# Interface changes in a minibinder against a bacterial DUF5615 domain-containing protein

The target is a bacterial DUF5615 domain-containing protein.

Target sequence: MTIALYMDEQVPKPITTGLRQRGVDVLTVQEDNHTGVLDPILLDRATELGRVIFSQDDDFLTEAHRRQAEGINFAGVIYTHQRNVSIGDCVRDLEVIAKASNPEDCANCVYYLPL

Starting binder sequence: SDAYEELKRYLKGREFESEEELAAGARKWLNENATLEERIEVFKRAMREMGSRNLSHLILAKFLKSQ

However plausible, the structures and binding effects described here are computed, not measured.

## Helix 3 and the following loop

Step 1 introduces L36M, which greatly improves predicted binding over the starting design. In binder helix 3, L36 rests against target E95 alone, whereas M36 also reaches target R92 and V96. The longer, flexible side chain probably covers this stretch of target helix better, outweighing a lost hydrogen bond from binder R53 to the backbone of target A107. L36M is carried forward.

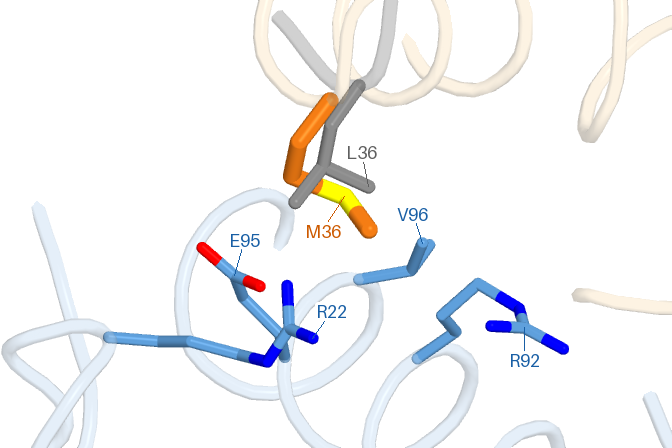
L36M beside target R22, R92, E95 and V96, with the old side chain gray, the new one orange and target residues blue. Here and below, any dashes link polar atoms that lie close in one sampled model; the description keeps to bonds found in a majority of the models.

In step 2, the effect of I40E+L55Y, relative to the best design so far, is to reduce predicted binding. In helix 3, I40 lies against target V96, K99 and A100; E40 keeps only V96 and brings its negative charge near target E95. In the loop, Y55 gives up target I97 but forms backbone hydrogen bonds with target V110 and Y112, and the pose shifts. Repulsion and lost nonpolar contact may be responsible, although neither change is isolated.

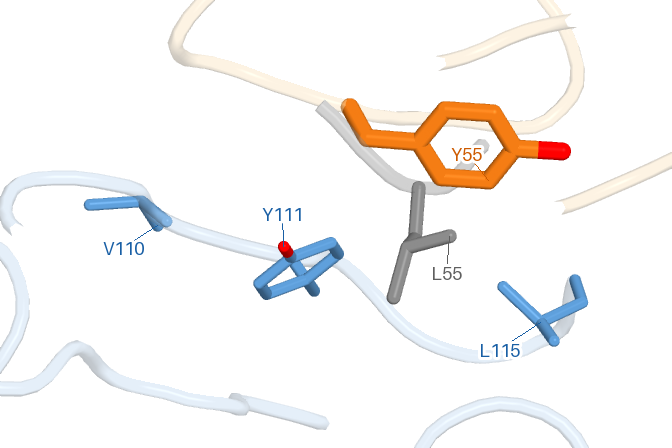
L55Y near target V110, Y111 and L115, with the old binder superimposed on the new pose.

Predicted affinity for K44L, step 3, is severely compromised. K44 in helix 3 contacts target A100, but the leucine variant cannot be placed reliably on the target. There are therefore no dependable new contacts to explain the loss, and K44 stays.

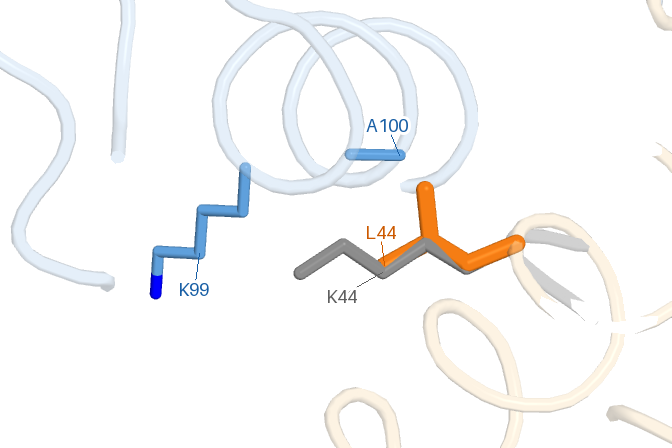
K44L near target K99 and A100, with the variant superimposed on the earlier design's pose.

Step 4 introduces R39W+K44E, which hardly moves predicted binding. Both helix 3 positions keep their partners, target V96 for W39 and target A100 for E44. The like-charge approach of R39 to target R92 disappears, and binder R48 gains a salt bridge to target D105. The pair is not adopted, but it suggests that losing the positive charge does not by itself explain the K44L result.

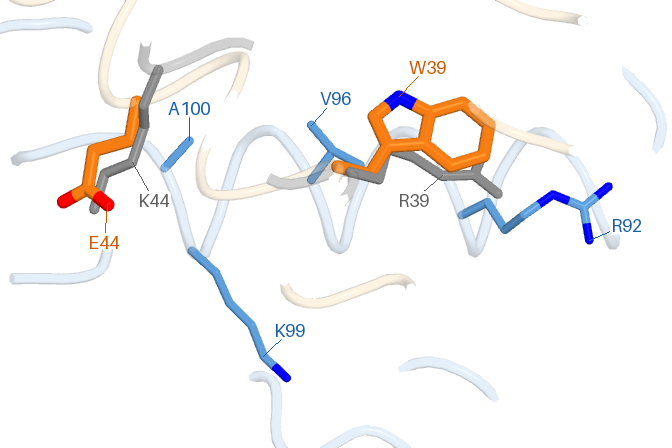
R39W+K44E with target R92, V96, K99 and A100.

## Helices 2, 3 and 4 and the loop

What M47K+H57Y does in step 5 is improve predicted binding. M47 in helix 3 only grazes target A100, whereas K47 hydrogen-bonds to that residue's backbone and forms a salt bridge with target D105. In helix 4, Y57 stays against target L115 without the hydrogen bonds of H57. Matching a lysine to a carbonyl and a carboxylate is a plausible source of the gain, but the credit cannot be divided. Both changes are carried forward.

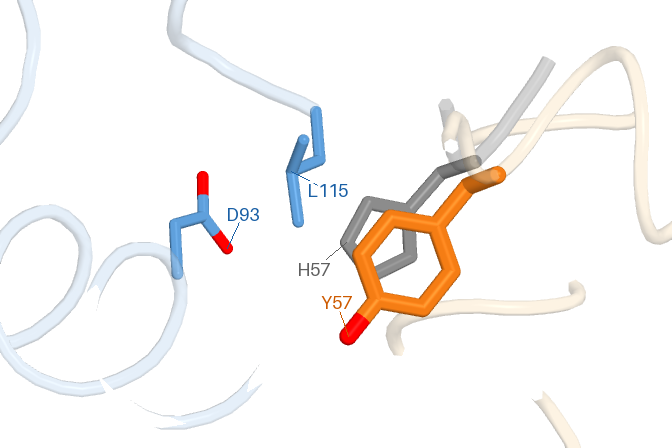
H57Y with target D93 and L115.

Modelled affinity for N31W+K47N, step 6, falls sharply. W31 in helix 2 settles against target R92, which N31 only brushes, but the shorter, neutral N47 loses the links to target A100 and D105. New contacts elsewhere, including a salt bridge from binder R53 to target D105, do not compensate. This fits an important role for K47, though the bulky tryptophan may also carry a cost.

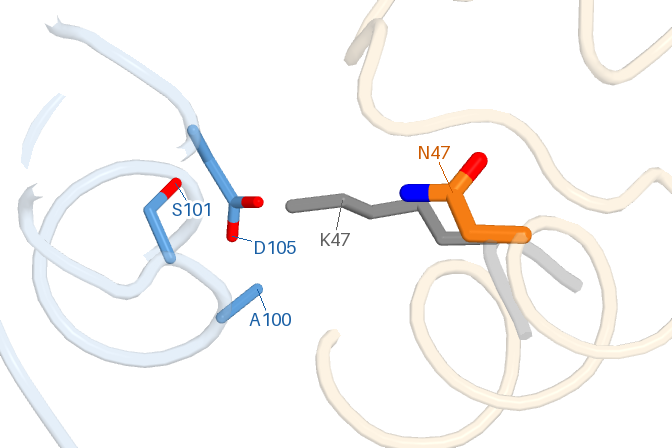
K47N with target A100, S101 and D105.

Step 7 introduces L55K, which leaves predicted binding about where it was. L55 in the loop contacts target I97 and Y111; K55 lies along target C109 and Y111 and hydrogen-bonds to the backbone of target V110. Meanwhile, binder R53 loses its hydrogen bonds to target E104 and Y111. The gains and losses appear to cancel, and L55 is retained.

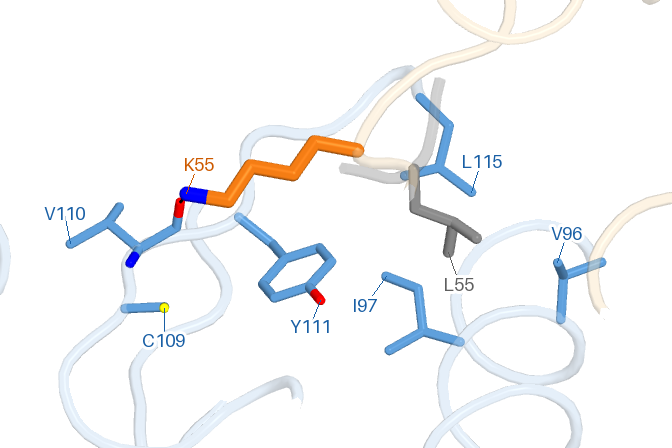
L55K with target V96, I97, C109, V110, Y111 and L115.

In step 8, the effect of N31D+N54I is to strengthen predicted binding. D31 in helix 2 makes no persistent contact where N31 skims target R92, and I54 in the loop lightly touches target Y111 where N54 has no stable partner. Binder K47 adds side-chain contact with target D105, while binder R53 and L55 lose some contacts. These shifts do not clearly explain the gain. Both changes join the best design so far.

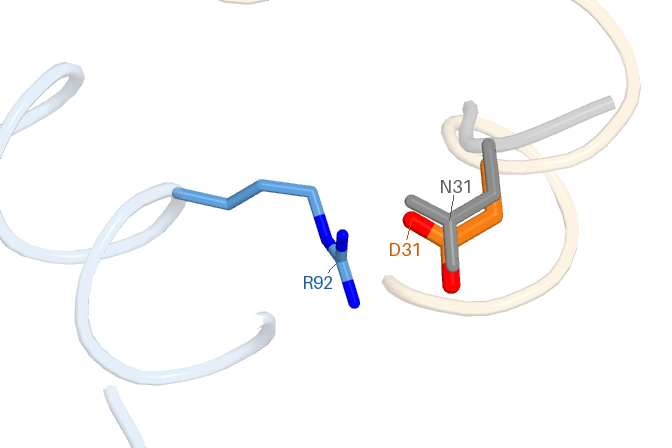
N31D with target R92.

## The arginines of helix 2 and the loop

Predicted affinity for R27M+R53S, step 9, is reduced. In helix 2, M27 replaces the salt bridge between R27 and target D93 with contact against target R92. In the loop, S53 stays on target D105 and hydrogen-bonds to target Y111, but no longer reaches target C109. Either the missing charge pair or the smaller loop residue could account for the decline.

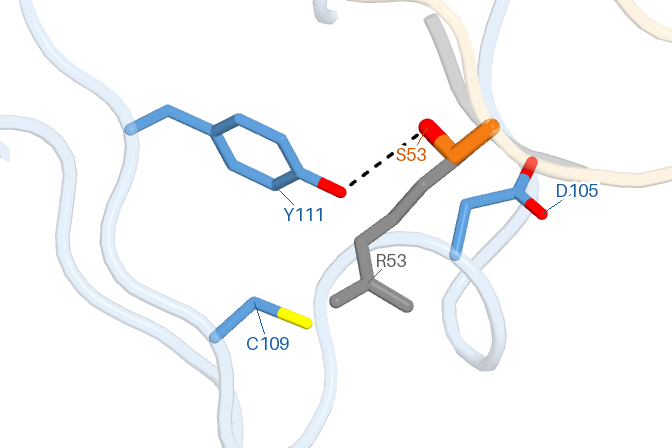
R53S with target D105, C109 and Y111.

Step 10 introduces R53I, which makes little difference to predicted binding. I53 keeps the contact with target D105 and loses that with target C109, while binder R27 gains a salt bridge to target D89. Arginine thus seems dispensable at position 53, and the loss of C109 alone is unlikely to explain step 9. The change is not kept.

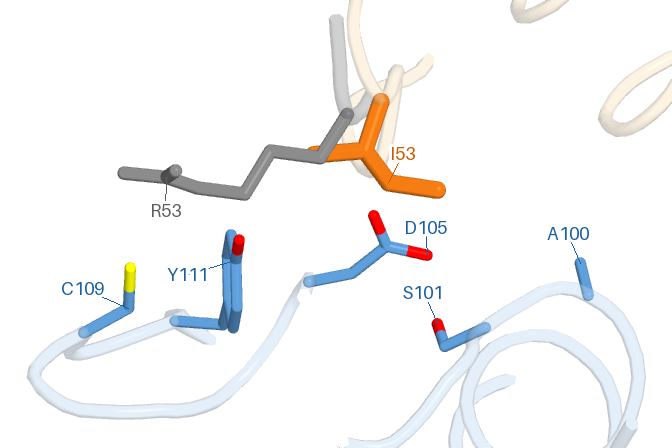
R53I with target A100, S101, D105, C109 and Y111.

## The nonpolar face of helix 3 and the end of the loop

What I40M+F43I does in step 11 is greatly weaken predicted binding. M40 meets target K99 and A100 as I40 does, but I43 touches target A100 in place of the V96 covered by F43. Binder R39 also loses target V96, and binder M36 loses target R92. Poorer burial of the valine without the aromatic ring is a likely cause, although M40 may contribute.

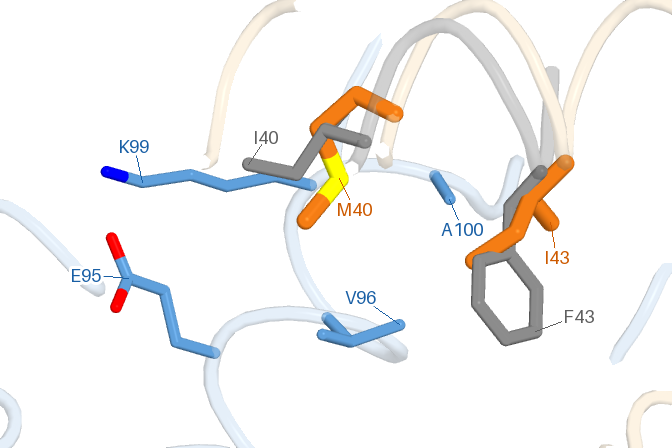
I40M+F43I with target E95, V96, K99 and A100.

Computed affinity for I40M+L55S, step 12, is lower than for the best design so far. Here M40 keeps target K99 but loses target A100. S55 still touches target Y111, though with much less nonpolar surface than leucine offers. Thinner hydrophobic contact at either site could explain the result.

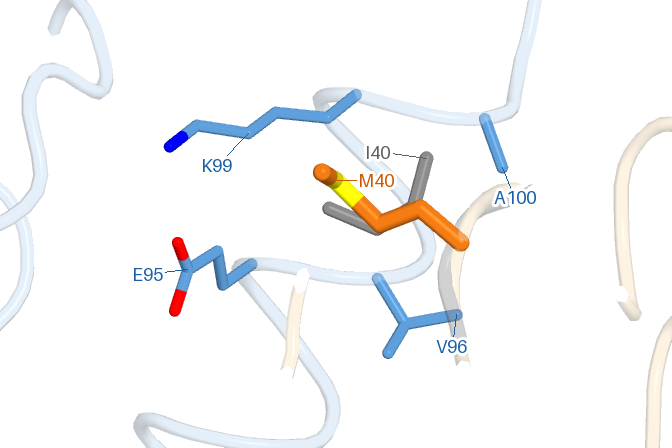
I40M with target E95, V96, K99 and A100.

Step 13 introduces R39M+I40T, which strongly impairs predicted binding. M39 adds target R92 to the V96 contact of R39, while binder M36 loses target R92. T40 retains target K99 and A100, so the contacts explain the size of the drop poorly. A smaller side chain with a hydroxyl group may suit this site less well than isoleucine.

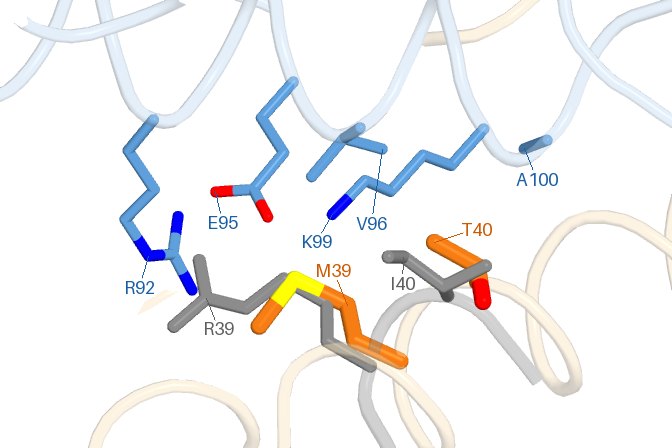
R39M+I40T with target R92, E95, V96, K99 and A100.

In step 14, the effect of S56L is to reduce predicted binding. S56 in the loop is at the edge of contact with target L115, and L56 sits against it, while binder R53 loses target C109. That loss is tolerated in step 10, so the contacts give no clear cause. Serine may simply suit the loop's shape better, and it is retained.

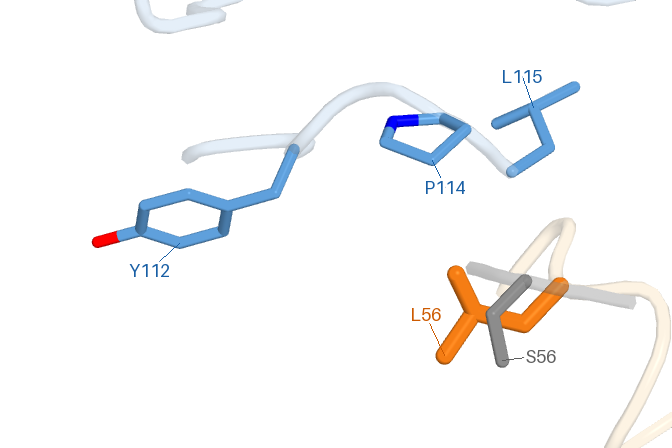
S56L with target Y112, P114 and L115.

## Position 27 and the surrounding interface

Predicted affinity for R27Q+I54E, step 15, is essentially unaltered. Q27 loses the salt bridge to target D93 and only skims target R92, and E54 gives up the light contact of I54 with target Y111. New hydrogen bonds, from binder K47 to target S101 and from binder R53 to the backbone of target A107, may compensate. The salt bridge appears replaceable in this setting, but the pair is not adopted.

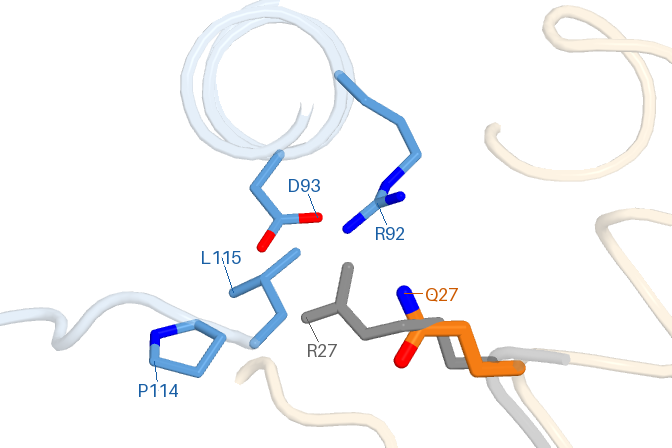
R27Q with target R92, D93, P114 and L115.

Step 16 introduces R27K+I40F, which severely weakens predicted binding. K27 keeps the positive charge but not the bridge to target D93. F40 shifts from the target K99 and A100 contacts of I40 to target E95, V96 and K99, and binder M36 loses target R92, E95 and V96. Since step 15 tolerates losing the bridge, the likelier cause is the large ring crowding M36 off the target helix.

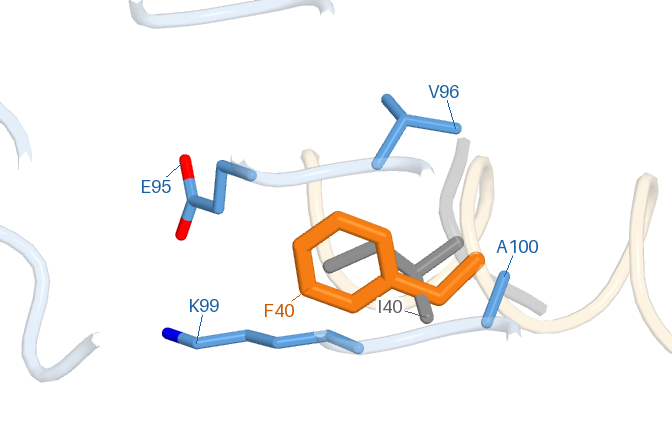
I40F with target E95, V96, K99 and A100.

What R27Q+F43E does in step 17 is sharply lower predicted binding. Q27 again loses target D93. E43 touches target V96 and A100, placing a carboxylate on nonpolar surface where F43 lays a ring against V96. Because R27Q is tolerated alongside I54E, the cost probably comes mostly from removing the ring and partly burying a charge.

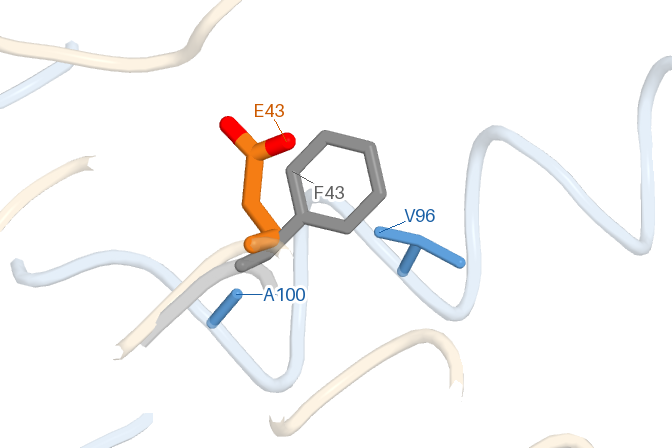
F43E with target V96 and A100.

## Position 47 with helices 4 and 2

Modelled affinity for K47Y+Y57G, step 18, is diminished. Y47 only grazes target D105 and Y111, lacking the salt bridge to D105 and the hydrogen bond to target A100 that K47 makes. Y57, which in the best design so far both rests on target L115 and shares a backbone hydrogen bond with it, gives way to a glycine that scarcely reaches target P114 and L115. Both losses may matter, and glycine may also loosen helix 4.

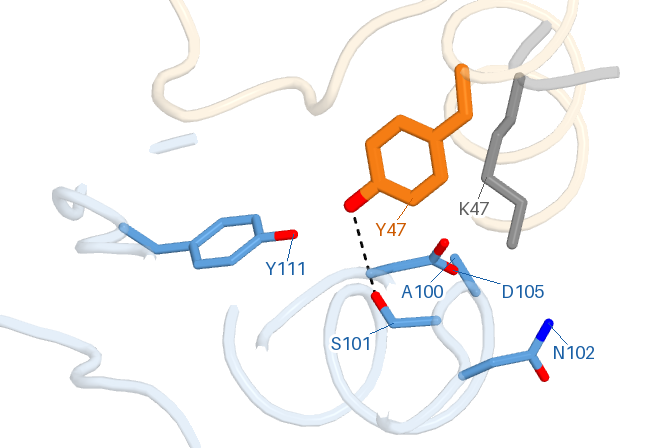
K47Y with target A100, S101, N102, D105 and Y111.

Step 19 introduces R27Y+K47M, which impairs predicted binding. Y27 exchanges the salt bridge to target D93 for contact and a hydrogen bond with target R92. M47 touches target A100 but cannot supply the polar links of K47 to that residue's backbone and to target D105. The result again points to a preference for lysine at 47, without isolating it, and neither change is kept.

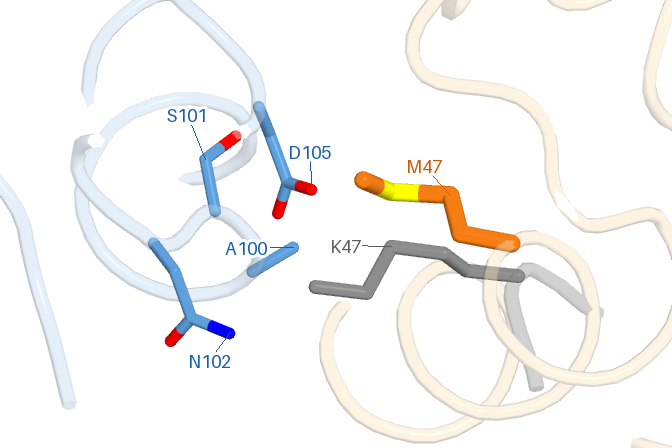
K47M with target A100, S101, N102 and D105.

## The complete interface

The best design overall is that of step 8, N31D+L36M+M47K+N54I+H57Y. Its interface is modelled with confidence, and it is predicted to bind far better than the starting design.

Final binder sequence: SDAYEELKRYLKGREFESEEELAAGARKWLDENATMEERIEVFKRAKREMGSRILSYLILAKFLKSQ

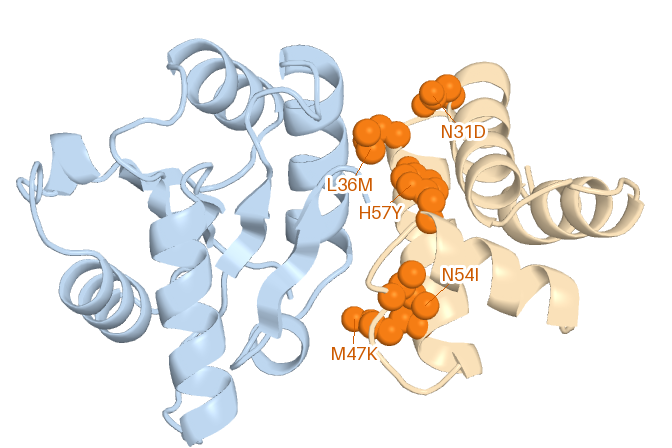
The final complex, with the target pale blue, the binder pale orange and side chains that differ from the start as orange spheres.

The predictions favor a closely fitted nonpolar face on binder helix 3, laid along the target helix from R92 to A100. Methionine at 36, spanning target R92, E95 and V96, gives the only gain traced to a single change. Isoleucine at 40 covers target K99 and A100, and phenylalanine at 43 covers target V96. Every variant that alters 40 or 43 has weaker predicted binding, although each also carries a second change.

Beside this patch, the predictions favor lysine at 47, which reaches target D105 and the A100 backbone, and the best design places Y57 against target L115. D31 and I54 help as a pair, for no evident structural reason. Binder positions 27, 39, 53 and 55 accept some substitutions, though none improves on R27, R39, R53 and L55.

The changes to avoid, on these predictions, are polar, acidic or bulkier residues at 40, loss of the ring at 43, neutral replacements at 47, leucine at 44 or 56, and possibly glycine at 57. Added hydrophobic contact is not enough by itself: the favored side chains fit their own sites while leaving neighboring contacts intact.